# Side-chain edits in a minibinder against ArsD

The site on ArsD, an arsenite efflux metallochaperone from Bacillota, posed a mixed chemical problem. Nonpolar side chains on short helices lay beside charged groups and loops containing cysteine and proline, so a helical binder had to cover greasy surface without stranding polar atoms away from water.

Target sequence: MTTNISSSKQAERPRVQIYDPPMCCPTGLCGPTVDPVLLDIHEAVITLKAEGITVERYMLNSQPYAFFANPEVMKLVREKQMAALPITVVDGRIVKTGAYPTLEELRRELNISQETT

Starting 93-residue minibinder: SRPAIVKQLLDAIKNMPPRYKKQRDQILNAMETSLAHGINEDSMLLMLTWAKGLRQFYKKHRKALSKDAPEEEKEMLDDMPKILTNLIKILQQ

Predicted structure:
């Protein structure tokens, strides 16, 4: 791929990156009765995306390349395996491990990054 | 050897009942993407980790997933942990 023609359209790094444990589907919301924890993070992600915040989710059994590409994430997986997950990254910083953040926690971490930039 | 383990894993996945095509395709994709950069200590660990994690997911959510589900879905929910246990045994040898 040439760098000259498409460089201005290169996608920016997502502000929020969530490294999910393996689930039977990308959100874990696989049937009519759903885990409220998985629903809460799903709705938080939808809310942030609607506000223009870039969010990507990587499930261990779907996007392992994302885990390999982040040395801090891979270190936690080597050390703690399933106990490390989920892992939440905001603007390149691991902000929570072993549990999903709330929407309020995500907003706080996003605002901290804005203030320091 | 790791290549021999990978071959045994592939054979076991291919032998899943045809009615579980969706689940088989998900597991094949997980295996393929885990190995995209080679058969090594990290890729083998990652496959063991997601196999254990997926088994845990099915066990944890069995009750919720089976509510009002057709009989064939309930059968799948009972079979998937067994299938994943076999894959884990292959990975741990």
């Amino acid at each position: 791929m040439t760098t000259n023609i498409s460089s201005s359209k290169q996608a920016e790094r997502p502000r929020v990156q969530i490294y999910d444990p393996p689930m039977c589907c990308p959100t874990g919301l696989c049937g009519p009765t759903v885990d409220p924890v998985l629903l809460d993070i799903h709705e938080a992600v939808i809310t942030l995306k609607a506000e223009g915040i870039t969010v990507e989710r990587y499930m261990l059994n779907s996007q392992p390349y994302a885990f390999f590409a982040n040395p801090e994430v891979m270190k936690l997986v080597r050390e703690k395996q399933m106990a490390a997950l989920p892992i939440t990254v905001v603007d390149g910083r691991i902000v929570k491990t072993g549990a999903y953040p709330t929407l309020e926690e995500l907003r706080r971490e996003l605002n901290i990054s804005q203030e320091t930039t | 050897s790791r290549p021999a383990i990978v071959k045994q894993l592939l054979d076991a996945i291919k032998n899943m009942p045809p009615r579980y095509k969706k689940q088989r395709d998900q597991i094949l994709n997980a295996m393929e993407t885990s190995l995209a950069h080679g058969i090594n200590e990290d890729s083998m660990l990652l496959m063991l980790t997601w196999a254990k994690g997926l088994r845990q997911f099915y066990k944890k959510h069995r009750k919720a997933l089976s509510k009002d589900a057709p009989e064939e879905e309930k059968e799948m929910l009972d079979d998937m942990p067994k299938i994943l246990t076999n894959l884990i045994k292959i990975l741990q040898q």

All structures and binding effects here were predicted rather than measured, and may be mistaken.

In the starting design, which served as the first reference, helix 3 supplied most of the interface. It ran from binder Asp42, salt-bridged to ArsD Arg78, to binder His61, hydrogen-bonded to ArsD Asp35. Helix 2 lay against the target's Asn61 and Pro64.

## Lys60→Phe

Lys60→Phe, in helix 3, was computed to be unfavorable. The lysine had only grazed ArsD Asp35, and the phenylalanine found no lasting partner. Trading a positive charge near a carboxylate for an unpacked ring probably explained the loss, and the reference stood.

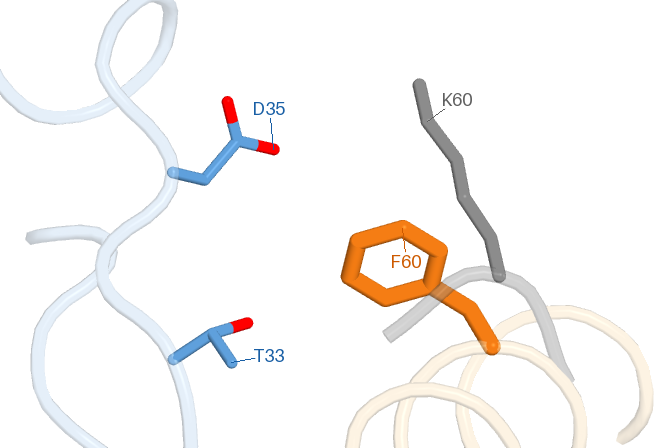
Lys60→Phe near ArsD Thr33 and Asp35, with the old side chain gray, the new one orange and target residues blue. Dashes in these pictures mark polar contacts in a single prediction; the text counts only contacts that most of the models share.

## Gln26→Tyr, Gly53→Glu, Leu54→Tyr and Phe57→Leu

Combining Gln26→Tyr in helix 2 with Gly53→Glu, Leu54→Tyr and Phe57→Leu in helix 3 was computed to be strongly unfavorable. All four original residues had faced the target loop around Pro22, Met23 and Cys24, with binder Leu54 and Phe57 resting firmly on it. Crowding was a possible cause, but the variant could not be placed reliably on ArsD, so its contacts were unknown.

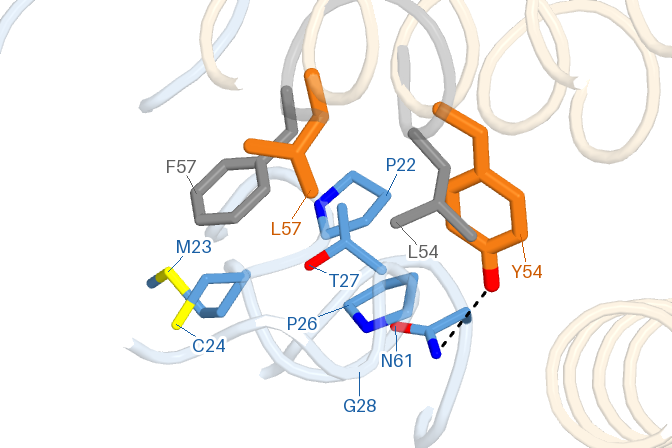
Phe57→Leu and Leu54→Tyr with ArsD Pro22, Met23, Cys24 and nearby residues.

## Thr33→Val, Asp42→Trp, Leu54→Phe and Phe57→Leu

A variant carrying Thr33→Val, Asp42→Trp, Leu54→Phe and Phe57→Leu also came out as highly unfavorable, again without a dependable model of the complex. It removed the carboxylate that had paired with ArsD Arg78 and altered side chains that had met the target's Pro64 and Met23 loop. No single edit could be blamed, and none was kept.

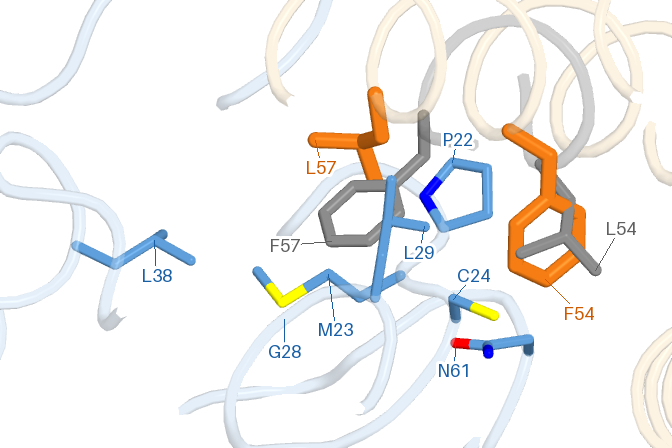
Phe57→Leu and Leu54→Phe with target residues including Pro22, Met23 and Cys24.

## Trp50→Ile

Trp50→Ile, in the middle of helix 3, was computed to be favorable and gave the new reference. Isoleucine met the same ArsD residues as tryptophan: Pro22, Leu60 and Asn61. Nearby, binder Leu45 gained the target's Val77, while binder Thr49 lost the target's Gln81. The smaller side chain may have let the helix seat more comfortably while keeping the patch nonpolar.

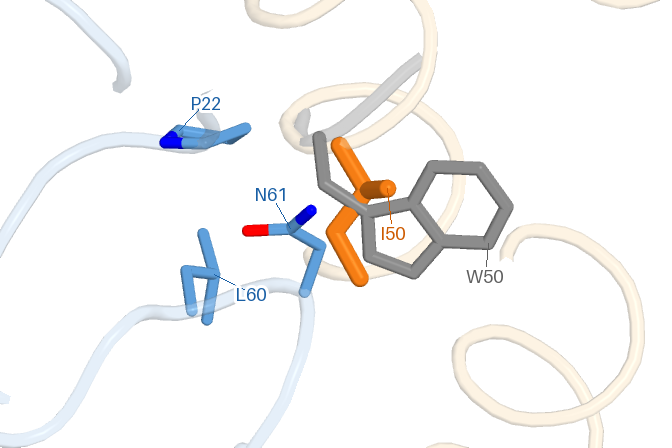
Trp50→Ile beside ArsD Pro22, Leu60 and Asn61.

## Leu46→Ala

The computed effect of Leu46→Ala was neutral, so leucine stayed. It had reached from helix 3 to ArsD Leu60, Phe68 and Met74, whereas alanine retained only Phe68. A new salt bridge from binder Glu41 to ArsD Arg78 and a hydrogen bond from binder Lys52 to ArsD Gln81 may have offset the missing packing.

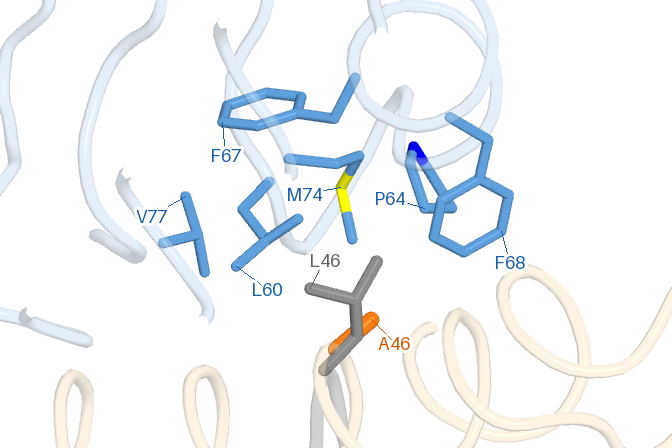
Leu46→Ala among target residues including Leu60, Phe68 and Met74.

## His37→Tyr

In helix 2, His37→Tyr made no appreciable difference to the prediction and was not retained. Either ring leaned on ArsD Phe68, and the larger one found no additional partner.

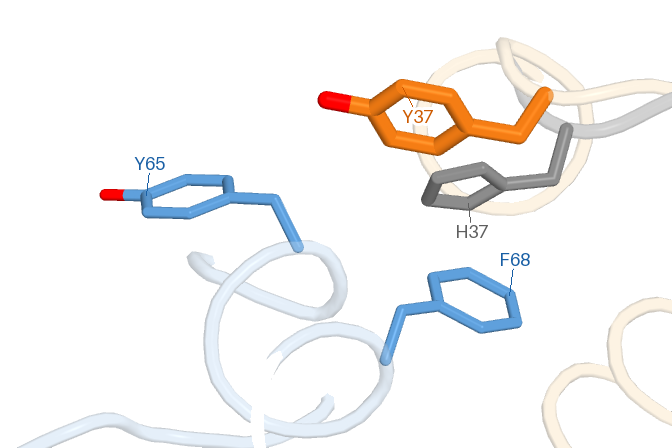
His37→Tyr next to ArsD Tyr65 and Phe68.

## Tyr58→Trp

Tyr58→Trp was computed to be strongly unfavorable. The tyrosine, late in helix 3, had rested against ArsD Cys24, but tryptophan held no consistent contact, and binder His61 stopped packing against ArsD Asp35. The bulkier indole perhaps fitted poorly here, though these modest contact changes did not fully explain so large a penalty.

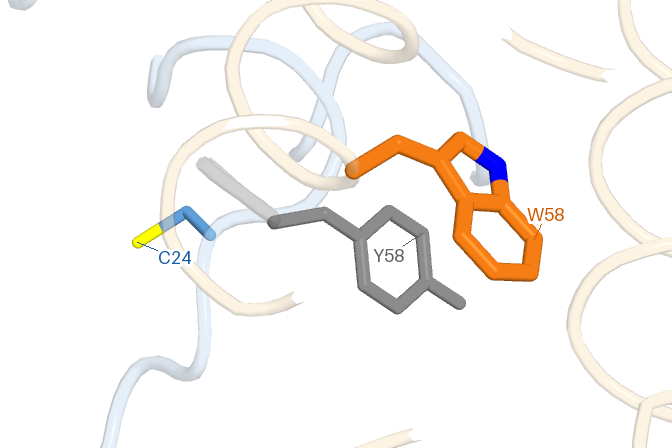
Tyr58→Trp with ArsD Cys24.

## Leu65→Pro

Leu65→Pro, in the loop after helix 3, was unfavorable in the calculation. Leucine had brushed ArsD Cys24, Cys30 and Val34, while proline only skimmed ArsD Thr33. Binder His61 again lost its packing with the target's Asp35, suggesting that proline's restricted backbone disturbed the adjacent helix end.

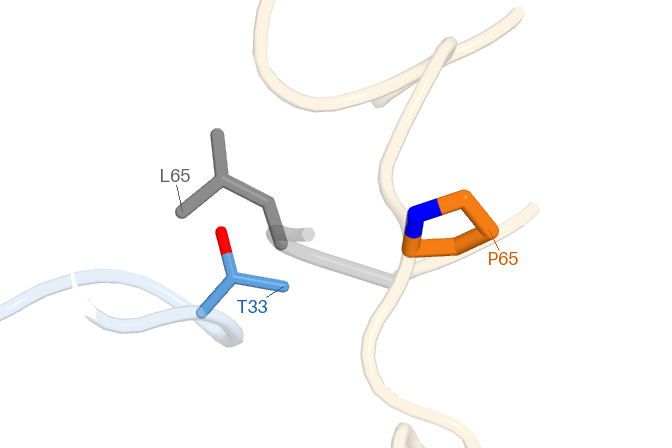
Leu65→Pro near ArsD Thr33, with the old binder overlaid on the new pose.

## Thr49→Met

For Thr49→Met in helix 3, the computed effect was favorable. Threonine had contacted ArsD Leu60 and Met82. Methionine kept both and extended to the target's Val77, Gln81 and Leu85. Its long, flexible side chain apparently filled a largely nonpolar recess better than short, polar threonine could. Met49 joined Ile50 in the reference.

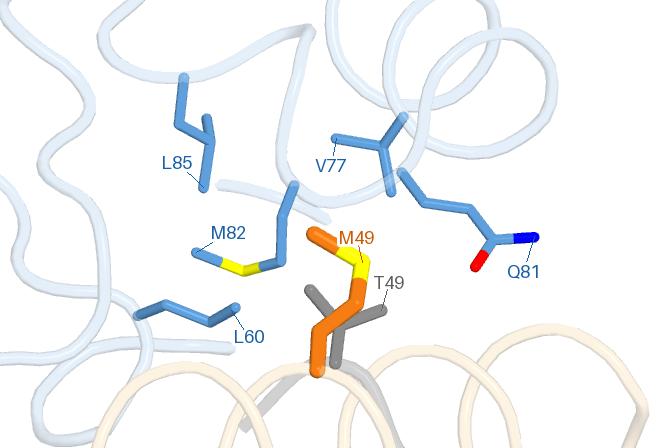
Thr49→Met amid ArsD Leu60, Val77, Gln81, Met82 and Leu85.

## Gln23→Met, Leu45→Val, Leu54→Ala and Phe57→Leu

Together, Gln23→Met, Leu45→Val, Leu54→Ala and Phe57→Leu were computed to be very unfavorable. Binder position 23 stayed off the interface, but each shortened helix 3 side chain gave something up. Val45 lost ArsD Arg78 and Gln81, Ala54 lost ArsD Pro22 and Met23, and Leu57 lost ArsD Cys24. The binder shifted, and its Lys60 lost a salt bridge to the target's Asp35. New helix 2 contacts seemingly could not make up for this.

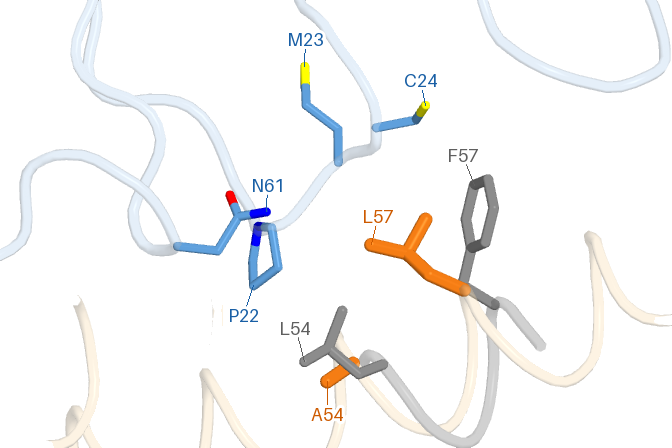
Phe57→Leu and Leu54→Ala near ArsD Pro22, Met23, Cys24 and Asn61, with the old binder overlaid on the new pose.

## Phe57→Val

Alone, Phe57→Val was computed to be roughly neutral, leaving the reference unchanged. The ring had lain against ArsD Met23 and Cys24, whereas valine made only glancing contact with that loop. The aromatic packing therefore seemed to contribute little overall.

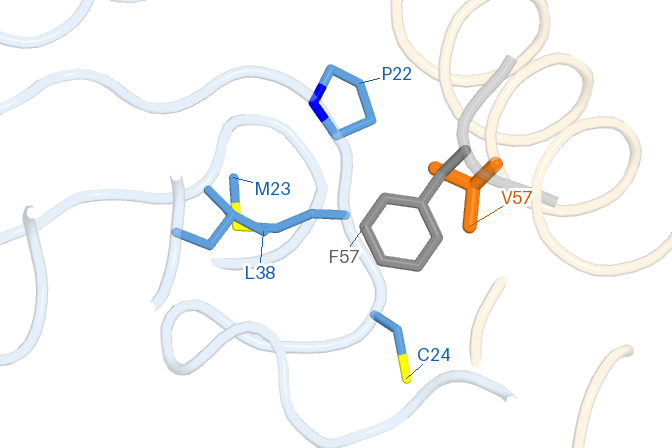
Phe57→Val beside ArsD Pro22, Met23, Cys24 and Leu38.

## Ser34→Val, Met44→Leu, Phe57→Glu and Ala69→Thr

Ser34→Val, Met44→Leu, Phe57→Glu and Ala69→Thr left the prediction about level and were not carried forward. In helix 2, Val34 firmed up serine's faint contact with ArsD Pro64 and Phe68. Binder Glu57 kept the target's Met23 but lost its Cys24, and binder positions 44 and 69 had no lasting contacts before or after. Even a charge appeared tolerable at 57, although gains and losses could have cancelled.

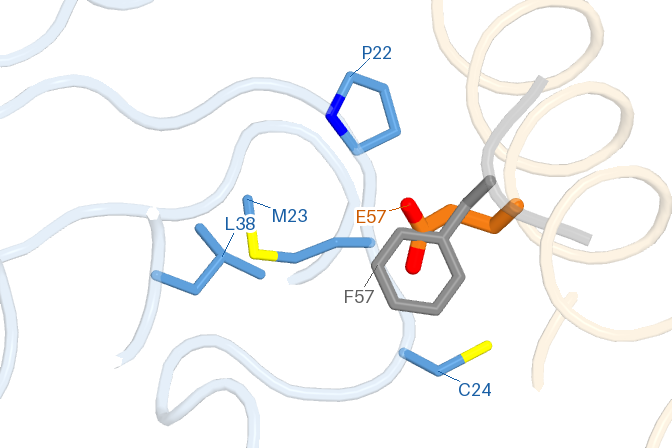
Phe57→Glu beside ArsD Pro22, Met23, Cys24 and Leu38.

## Glu32→Lys, Thr33→Lys, His37→Ile and Phe57→Val

The combination of Glu32→Lys, Thr33→Lys, His37→Ile and Phe57→Val was computed to be favorable, and all four entered the reference. Binder Lys33 kept threonine's contact with ArsD Pro64 and was long enough to reach ArsD Ser62 and hydrogen-bond to its backbone. Binder Ile37 covered the target's Pro64, Tyr65 and Phe68, where histidine had by then only brushed Phe68. On the binder, position 32 remained out of contact, and Val57 held ArsD Cys24 but not Met23.

Because Phe57→Val had been neutral alone, the gain probably came from the helix 2 edits, though their shares could not be separated.

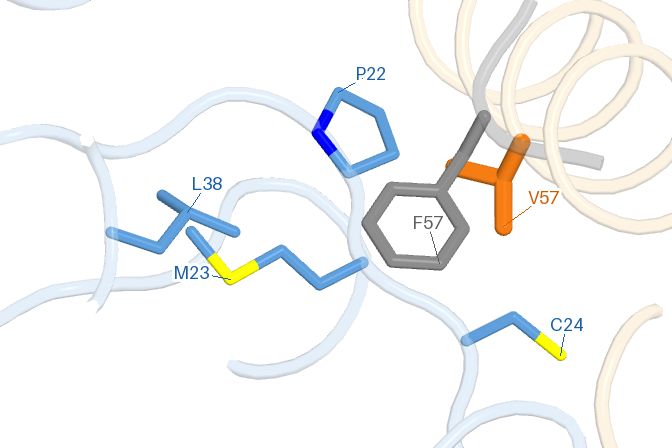
Phe57→Val in the combined variant, with ArsD Pro22, Met23, Cys24 and Leu38.

## Leu45→Met, Leu46→Val, Gly53→Tyr and Tyr58→Phe

Leu45→Met, Leu46→Val, Gly53→Tyr and Tyr58→Phe, all in helix 3, were computed to be strongly unfavorable. Met45 lost ArsD Val77 and Arg78, Val46 exchanged ArsD Pro64 and Met74 for Phe68, and position 58 had no steady partner either way. Unlike glycine, Tyr53 pressed against ArsD Pro22 and Met23 and hydrogen-bonded to the backbone of the target's Cys24.

However, the binder moved, separating its Ile50 from ArsD Leu60 and its Leu54 from ArsD Pro22, and breaking its Lys33 hydrogen bond. The tyrosine may have acted as a wedge, but it was not tested alone.

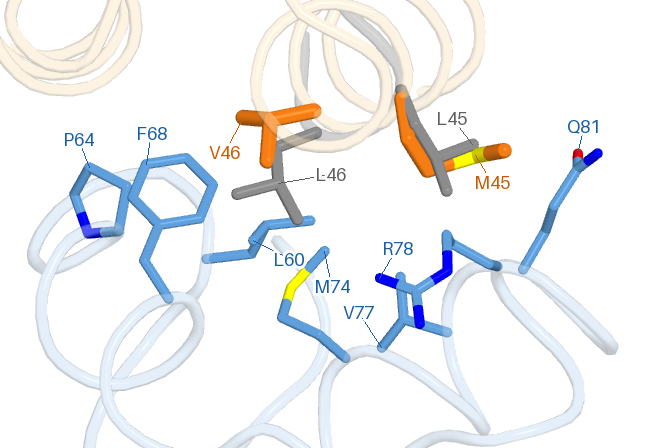
Leu46→Val and Leu45→Met with target residues including Leu60, Phe68, Val77 and Gln81.

## Gln8→Glu, Gln23→Tyr, Ser34→Val and Ile37→His

With Gln8→Glu, Gln23→Tyr, Ser34→Val and Ile37→His, predicted binding hardly changed, and the reference stood. Binder positions 8 and 23 made no regular contact. His37 gave up ArsD Pro64, while Val34 added ArsD Phe68. Either the valine compensated, or isoleucine at 37 had mattered less than its contacts suggested.

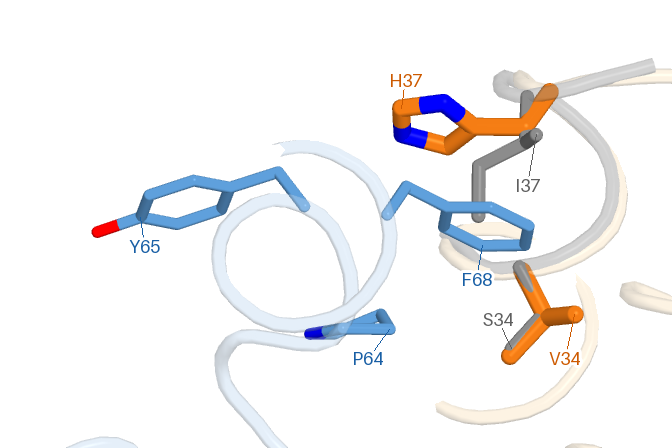
Ile37→His and Ser34→Val by ArsD Pro64, Tyr65 and Phe68.

## Leu77→Tyr

Leu77→Tyr, in the binder's helix 4, was computed to be neutral and was set aside. Leucine had no stable target contact, and tyrosine just reached ArsD Pro32, probably burying too little surface to matter.

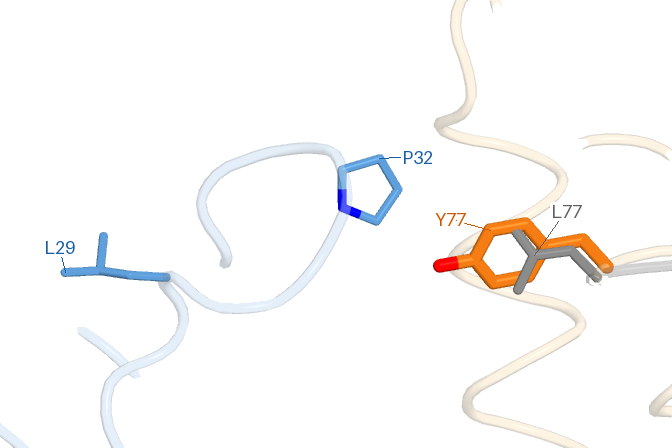
Leu77→Tyr near ArsD Leu29 and Pro32.

## Val57→Ala

Little change was computed for Val57→Ala, so valine remained. Its packing against ArsD Cys24 faded to light contact with that loop. Meanwhile, binder Ala64 gained packing and a backbone hydrogen bond with ArsD Thr33, and binder Leu46 lost ArsD Pro64. Position 57 again looked permissive.

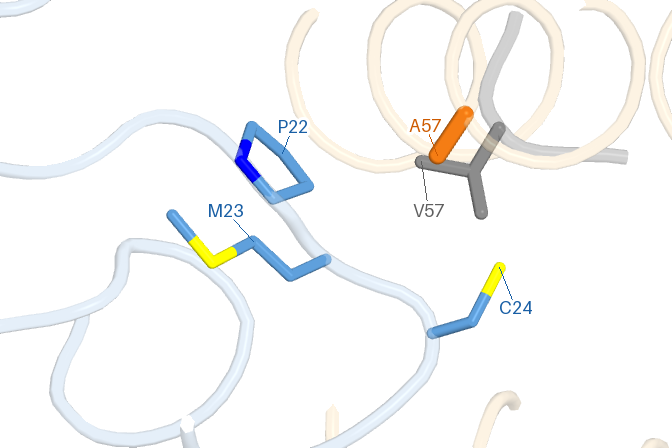
Val57→Ala beside ArsD Pro22, Met23 and Cys24.

## The resulting design

The best design carried Glu32→Lys, Thr33→Lys, His37→Ile, Thr49→Met, Trp50→Ile and Phe57→Val. It was computed to be far more favorable than the start, with a confidently modelled interface.

Final sequence: SRPAIVKQLLDAIKNMPPRYKKQRDQILNAMKKSLAIGINEDSMLLMLMIAKGLRQVYKKHRKALSKDAPEEEKEMLDDMPKILTNLIKILQQ

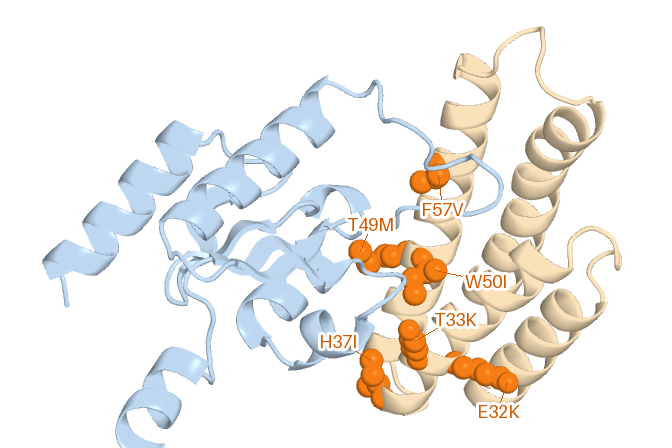
The final complex, with ArsD pale blue, the binder pale orange and side chains that differ from the start as orange spheres.

## What ArsD wanted from a binder

The predictions favored an aliphatic face on helix 3. The clearest evidence was for long, flexible methionine at 49, reaching ArsD Val77 and Leu85, and compact isoleucine at 50, against ArsD Leu60 and Asn61. Binder leucines 45, 46 and 54 completed that face, although 46 tolerated alanine. Salt bridges flanked it, from binder Asp42 to ArsD Arg78 and from binder Lys60 to ArsD Asp35. On helix 2, lysines at 32 and 33 and isoleucine at 37 were favored as part of a set, the latter two lying along the target from Ser62 to Phe68.

The predictions argued against phenylalanine at binder position 60, tryptophan at 58 and proline at 65. Variants that enlarged Gly53 or replaced Leu54 all fared much worse, but always with other edits present. Every Leu54 replacement came with Phe57→Leu, and since 57 accepted valine, alanine and, in combination, glutamate, position 54 was the likelier sensitive one. Opposite the target's Pro22 loop, the choice best supported by the predictions was to keep glycine at 53 and leucine at 54.